Q: The target is a protein adenylyltransferase: MTVPHNPDAKTYRNKLREMLPQLKDQYNVKYIGLFGSYIRGEQTPESDLDILVEFSKTPTLLQFIDLENHLSDNLGIKVDLVMKDSLKPNIGKHILSEVRTV
The starting antibody Fv is: VH: EVKLEESGGGLVQPGGSMKLSCAASGFFSMFKIIDWVRQSPEKGLEWVAEIIYISSKIATNYAESVKGRFTISRDDSRSVVYLQMNNLKPEDTGIYYCTGFGYQYWGQGTTLTVSS VL: DIVLTQSPASLAVSLGQRATISCRASESVYIEDKNYLNWFQQKAGQPPKFLIYAASNLASGVPARFSGSGSGTDFSLIIHPVEEDDTAVYFCQQIQQEPETFGGGTKLEIK

A model of the two together, with the target as the first chain:
Amino acid sequence: MTVPHNPDAKTYRNKLREMLPQLKDQYNVKYIGLFGSYIRGEQTPESDLDILVEFSKTPTLLQFIDLENHLSDNLGIKVDLVMKDSLKPNIGKHILSEVRTV
Amino acid sequence: EVKLEESGGGLVQPGGSMKLSCAASGFFSMFKIIDWVRQSPEKGLEWVAEIIYISSKIATNYAESVKGRFTISRDDSRSVVYLQMNNLKPEDTGIYYCTGFGYQYWGQGTTLTVSS
Amino acid sequence: DIVLTQSPASLAVSLGQRATISCRASESVYIEDKNYLNWFQQKAGQPPKFLIYAASNLASGVPARFSGSGSGTDFSLIIHPVEEDDTAVYFCQQIQQEPETFGGGTKLEIK
């Protein structure tokens, strides 16, 4: 057995691009990008999809959870959603160096 | 409701050890970063330690005053972050809070008293 | 370490008036278009409550009568109009560099 049917970062990026109008209109998403194992080509079948997001209007925790669930459901993978505005400078430096804009 | 709850505080002698817990009552995965902050009359609010779990990687950082004595860890199966505190000193006395989601959520605090 | 100095240490403000609380940082907390400065409210016997992040952004659920301003090293928390429920100690916090530090607090009383 291998993981021959696992989508790659490009597949998820394309799916997210199709969702962009909804994300902007219904979830106030201003920016969305991929980072982590899928961008580095290190993903396994158990890997989460790491997504960096920025909002035009600050969400509540419940709204943030709703967005993460919405993305996971529509992409068919567990999403690890990270809000850009919550990053401290030292933590965010590596994420920002590798992130690929959707 | 999503809540953070600390536990494990109490009275301990100098040189002793104590383990604090910070439990999330739901959506633990949303707490990518958990910080411990303590409060005392003498020093006010003081950052103690952080644990970061992003992209399946764990990173930890500590205040200089606690490095080598305190260890922060997480157990995702139990939805808990721990603070193991060794070689405790009277100056470690205070109310210990865990906080997450960009400092938007705080527990009620657990009191540690280090005294003879 | 970045030292945060708050002033005044305490103030009393009439109901409905303006309260202004200052926080000065010993080093700039501004990096790449963001001021890494937060404000908290703490009432007796309670944990700190998050009010403002990135100097001027209101946290969810915080009334619009709270506002933050400033950049670099000089910051203000403004409460207008002041209400009875605002009696508390207010803290600033920088998260620009470790160790993250807090101001000494400003006690607000409604006279």

A: All structures here, and all verdicts on whether binding rises, falls or holds, are computed rather than measured.

Q: Numbering each chain sequentially, the first candidate is heavy S55→A + light I95→V + light E100→D. Heavy S55 hydrogen-bonds to target D50; in light CDR3, I95 grazes target K88 and P89, and E100 salt-bridges K88. Harmful or helpful?

A: Neither, the predictions suggest. The alanine's backbone bonds to target D80, valine still grazes, and aspartate keeps the salt bridge, so little seems lost. The start remains the reference.

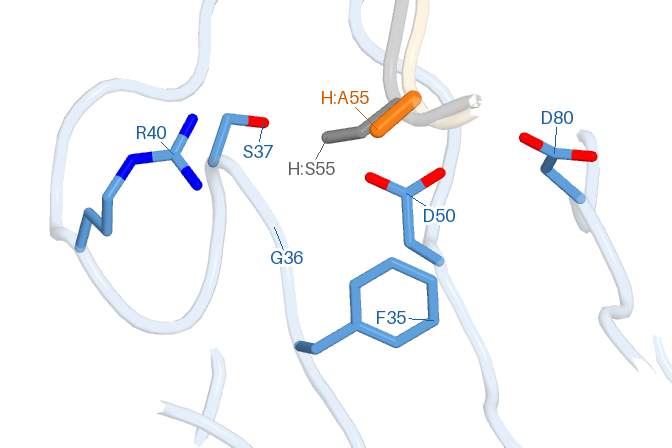
Heavy S55→A near target D50 and D80, with the old side chain gray, the new one orange and target residues blue. The close-ups each come from a single predicted structure, whose polar contacts are dashed; only those that persist from model to model count as bonds in the text.

Q: Heavy S55→P + heavy Y103→F removes hydroxyls that bond to target D50 and K88. Statement: this would impair recognition. True?

A: Not true; predicted recognition stays steady, and the reference stands. Proline rests against target D50 and D80, while phenylalanine has no lasting contact. New bonds to the target's backbone elsewhere may compensate.

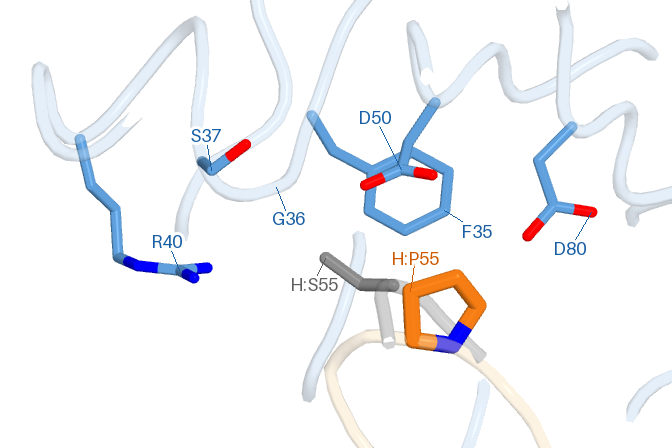
Heavy S55→P near target D50 and D80.

Q: Take heavy M30→H + heavy I33→Y + light I95→V. In heavy CDR1, M30 lies against target L61, F64, I65 and E68, while I33, like light I95, only brushes the region around target K88. Describe how this candidate binds.

A: It is predicted to bind more tightly, and becomes the reference. Histidine keeps target I65 and hydrogen-bonds to E68. Tyrosine covers target L87 and K88 and bonds to K88's backbone, while valine stays peripheral. Either new bond could help, but no mutation is isolated.

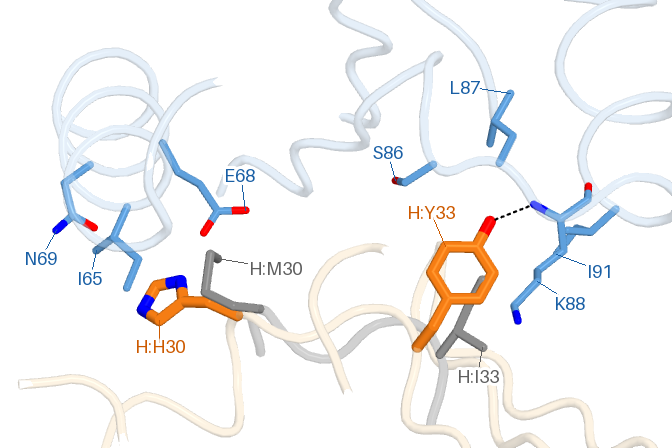
Heavy M30→H and I33→Y with target I65, E68, L87 and K88.

Q: Heavy F27 touches target L61, L62 and I65, heavy K32 pairs with target E68 and D80, and heavy Y33 covers target K88. Does heavy F27→Y + K32→R + Y33→E make the association less stable?

A: Yes, the modelled association is less stable, so all three are dropped. Arginine keeps both salt bridges and glutamate adds one to target K88, but target L61 loses a partner and L87 loses the ring. Lost packing may outweigh the added charge pair.

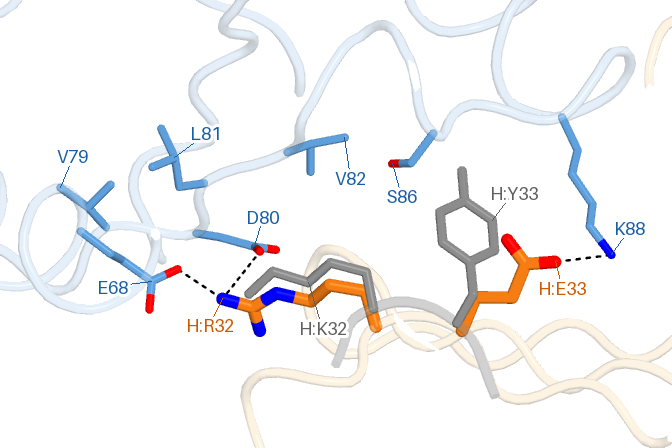
Heavy K32→R and Y33→E with target E68, D80 and K88.

Q: Light E98 touches target P89 and bonds to N90; light E100 pairs with target K88. Is light E98→L + E100→D harmful or helpful?

A: Neither, by prediction, and neither is kept. Leucine makes no stable contact, while aspartate retains the salt bridge, suggesting that either acid serves there.

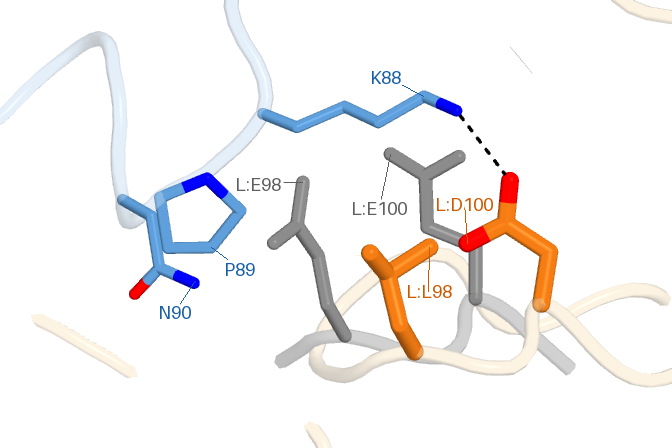
Light E98→L and E100→D beside target K88, P89 and N90.

Q: Statement: light E98→T, replacing that same partner of target P89 and N90, would impair recognition. True?

A: True, predicted recognition is impaired, and glutamate stays. Threonine loses both contacts, but so did leucine, so the contacts don't explain the difference.

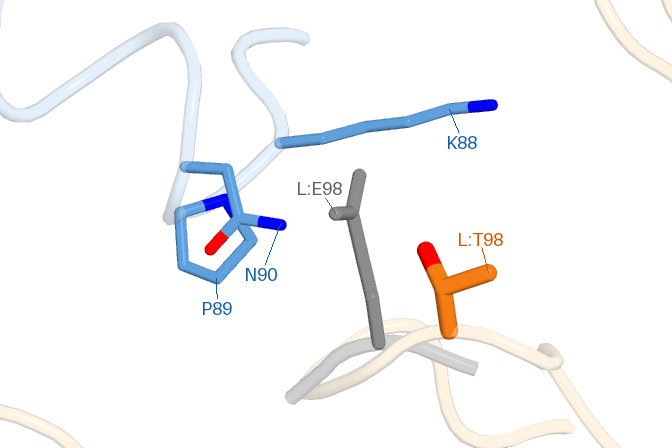
Light E98→T near target P89 and N90.

Q: Light K34, in CDR1, salt-bridges target D85. Describe how the light K34→L candidate binds.

A: It is expected to bind more tightly than the reference, and replaces it. Leucine nestles against target K84 and D85, and new contacts appear elsewhere with target D48 and K93. Packing, without a positive charge beside target K84, may be worth more than the salt bridge.

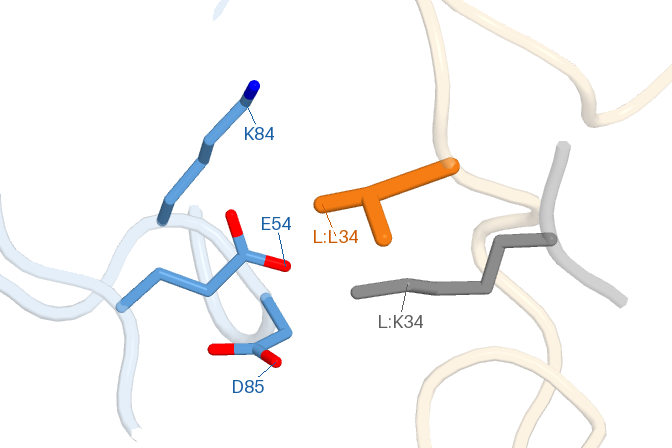
Light K34→L with target E54, K84 and D85.

Q: Heavy Y33 now rests on target K88. Does heavy Y33→F make the association less stable?

A: Yes, much less stable in the model, so tyrosine stays. Phenylalanine still covers target L87 and K88, but contacts with D48, K84 and K93 vanish elsewhere. The hydroxyl may help position the binder, although its earlier backbone bond is absent from this reference.

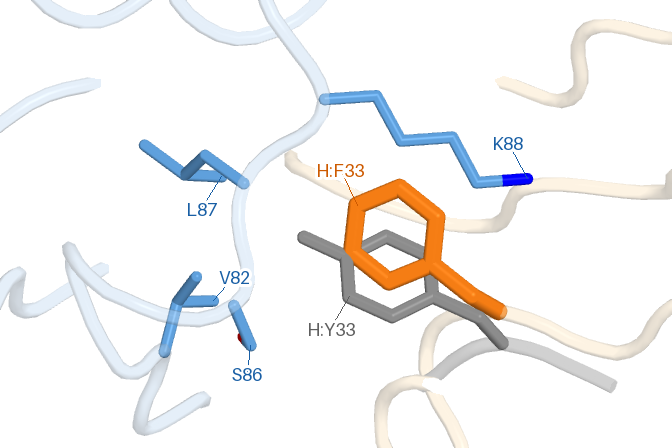
Heavy Y33→F beside target L87 and K88.

Q: Heavy I54, in CDR2, touches target V82 and I91; heavy Y105, in CDR3, touches target L61 and bonds to its backbone. Is heavy I54→N + Y105→M harmful or helpful?

A: Very harmful, the predictions say, and both are discarded. Asparagine hardly reaches target I91, methionine keeps L61 without the bond, and bonds to target D48 and D80 disappear. A polar group probably suits that greasy patch poorly, though either mutation could be responsible.

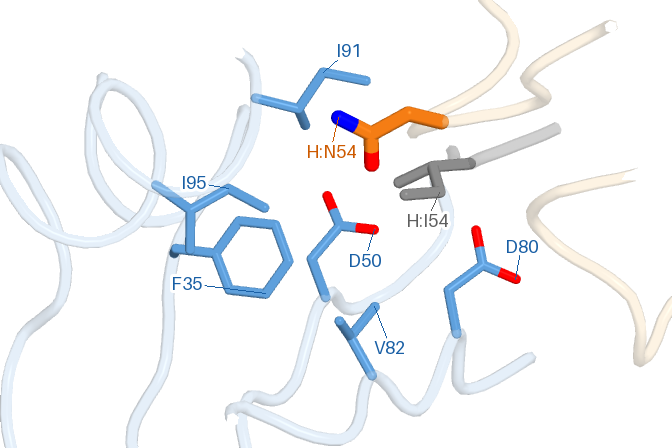
Heavy I54→N near target V82 and I91.

Q: Heavy E50 salt-bridges target K88, and heavy S55 bonds to target D50 and D80. Statement: heavy E50→W + S55→Y would impair recognition. True?

A: True as computed; the reference holds. Tryptophan lies on target K88 and I91, and tyrosine reaches target F35, G36, H94, I95 and E98. That added surface apparently cannot repay the lost salt bridge and bonds to target D48, D50 and D80.

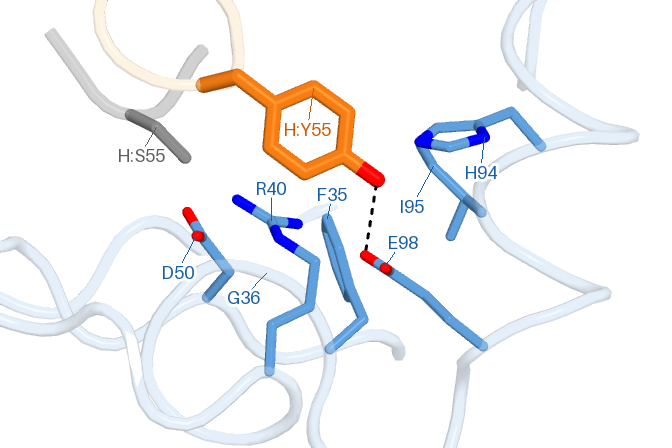
Heavy S55→Y among target F35, H94, I95 and E98.

Q: Heavy D35 also pairs with target K88, and light L34 lies against target K84 and D85. Describe how heavy D35→P + light L34→F binds.

A: It is predicted to bind far more weakly, and is set aside. Proline loses contact, and phenylalanine keeps only target D85. The missing charge, a backbone strained by proline or the bulkier ring could each contribute.

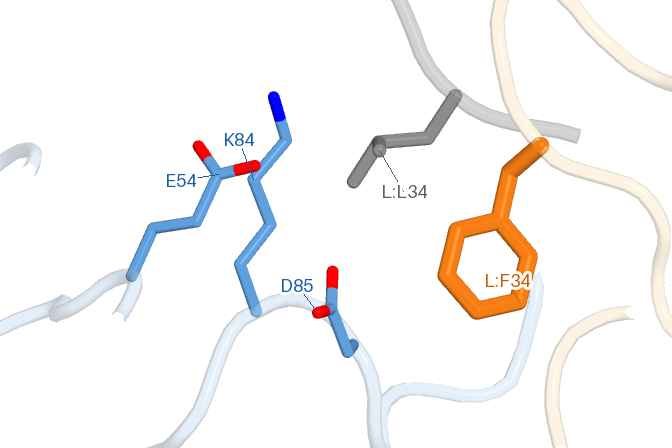
Light L34→F with target K84 and D85.

Q: Heavy I52 touches target K88 and I91, heavy I54 touches target V82 and I91, and light Y36 bonds to target K84's backbone. Does heavy I52→F + heavy I54→Y + light Y36→I make the association less stable?

A: Yes, the computed stability falls sharply, so none is kept. Phenylalanine retains only target I91, tyrosine shifts to target F35, I95 and E98, and isoleucine loses contact. Bonds to target D48 and D80 also go, perhaps because the rings displace heavy CDR2.

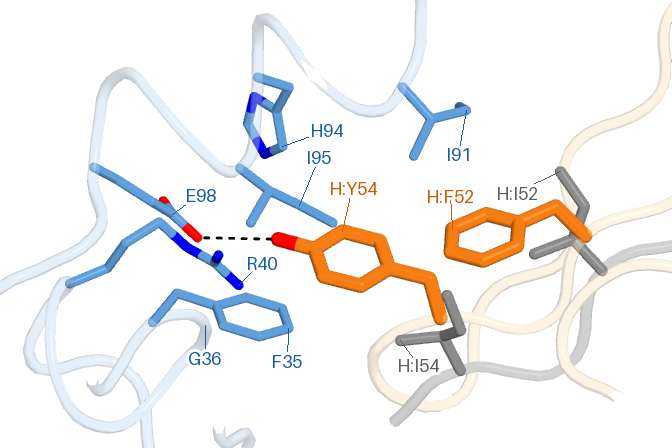
Heavy I52→F and I54→Y with target F35, I91, I95 and E98.

Q: Is heavy Y33→E alone, replacing the ring on target K88, harmful or helpful?

A: Strongly harmful, by prediction; tyrosine remains. Glutamate salt-bridges target K88, but contacts with D48 and K93 are lost elsewhere. That lysine already has acidic partners, so another may crowd like charges. This position seems to want both ring and hydroxyl.

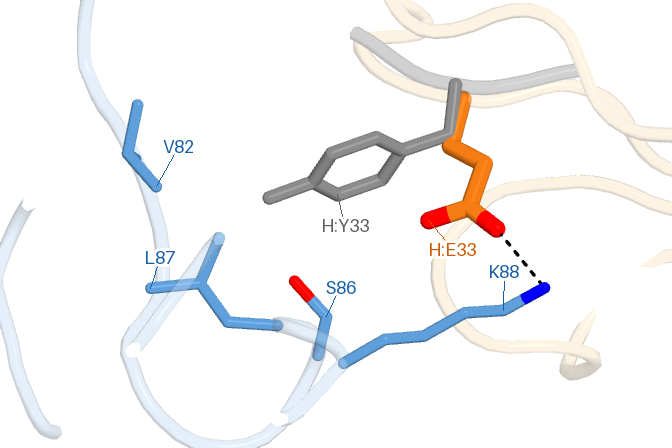
Heavy Y33→E beside target K88.

Q: Heavy G102, in CDR3, skims target S86, and light N57, in CDR2, hydrogen-bonds to target D85. Statement: heavy G102→S + light N57→K would impair recognition. True?

A: Not true; predicted recognition improves, making this the reference. Serine bonds to target S86's backbone, and lysine bridges target E54 and D85. Both plausibly satisfy available polar groups, though their shares are unknown.

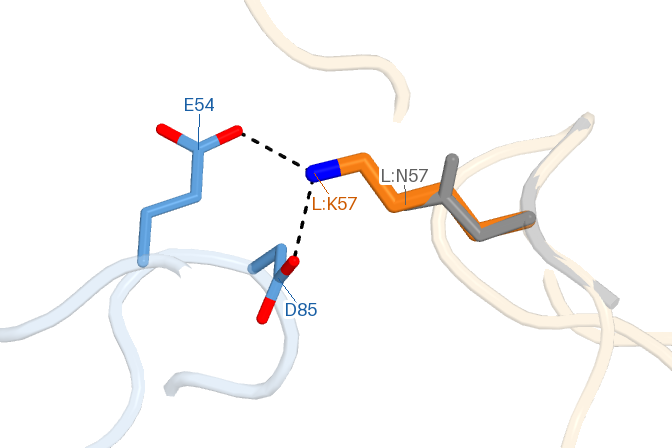
Light N57→K with target E54 and D85.

Q: Heavy F27 lies on target L61, L62 and I65; framework residue light Y53 bonds to target T58 and touches M83 and D85. Describe how heavy F27→Q + light Y53→W binds.

A: It is expected to bind far more weakly, so the reference stands. Glutamine leaves the hydrophobic patch, and tryptophan keeps target T58 and D85 but loses M83. Lost nonpolar packing is the likely cost, from either mutation or both.

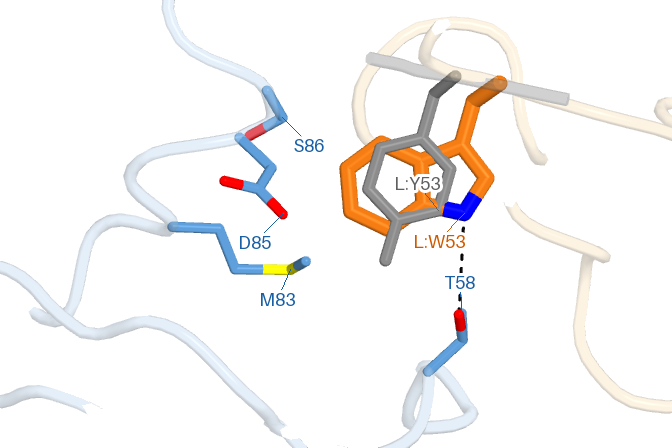
Light Y53→W with target T58, M83 and D85.

Q: Which design is best overall?

A: The one carrying heavy M30→H + I33→Y + G102→S and light K34→L + I95→V + N57→K, predicted to bind far better than the start: VH: EVKLEESGGGLVQPGGSMKLSCAASGFFSHFKYIDWVRQSPEKGLEWVAEIIYISSKIATNYAESVKGRFTISRDDSRSVVYLQMNNLKPEDTGIYYCTGFSYQYWGQGTTLTVSS VL: DIVLTQSPASLAVSLGQRATISCRASESVYIEDLNYLNWFQQKAGQPPKFLIYAASKLASGVPARFSGSGSGTDFSLIIHPVEEDDTAVYFCQQVQQEPETFGGGTKLEIK

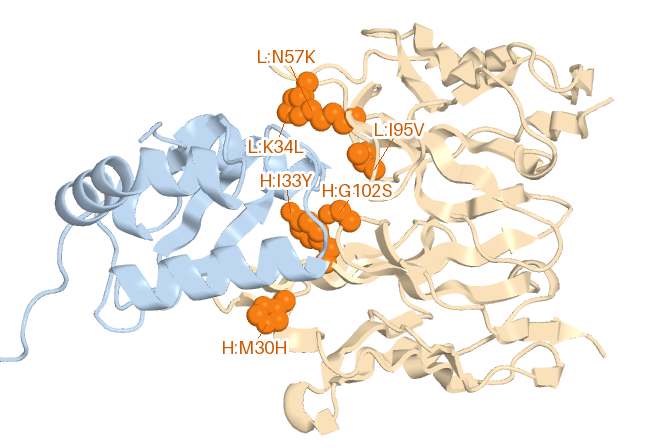
The final complex, with the target pale blue, the binder pale orange and mutated side chains as orange spheres.

Q: What does this target want from a binder?

A: The predictions favor surrounding target K88 with acids at heavy 35, heavy 50 and light 100, plus tyrosine at heavy 33. They favor aromatics, including heavy F27, F101 and Y105, on the helix bearing target L61, F64 and I65, and isoleucines at heavy 52 and 54 against target I91.

The target's acids suit lysines at heavy 32 (E68, D80) and light 57 (E54, D85), and histidine at heavy 30 (E68). Leucine is preferred to lysine at light 34, with serine at heavy 102, glutamate at light 98 and tyrosines at light 36 and 53 completing the fit.

The clearest things to avoid are phenylalanine or glutamate at heavy 33 and threonine at light 98. On evidence from combined mutations only, the predictions also disfavor bulky rings in heavy CDR2, polar replacements on the hydrophobic patches, and removing the acids around target K88.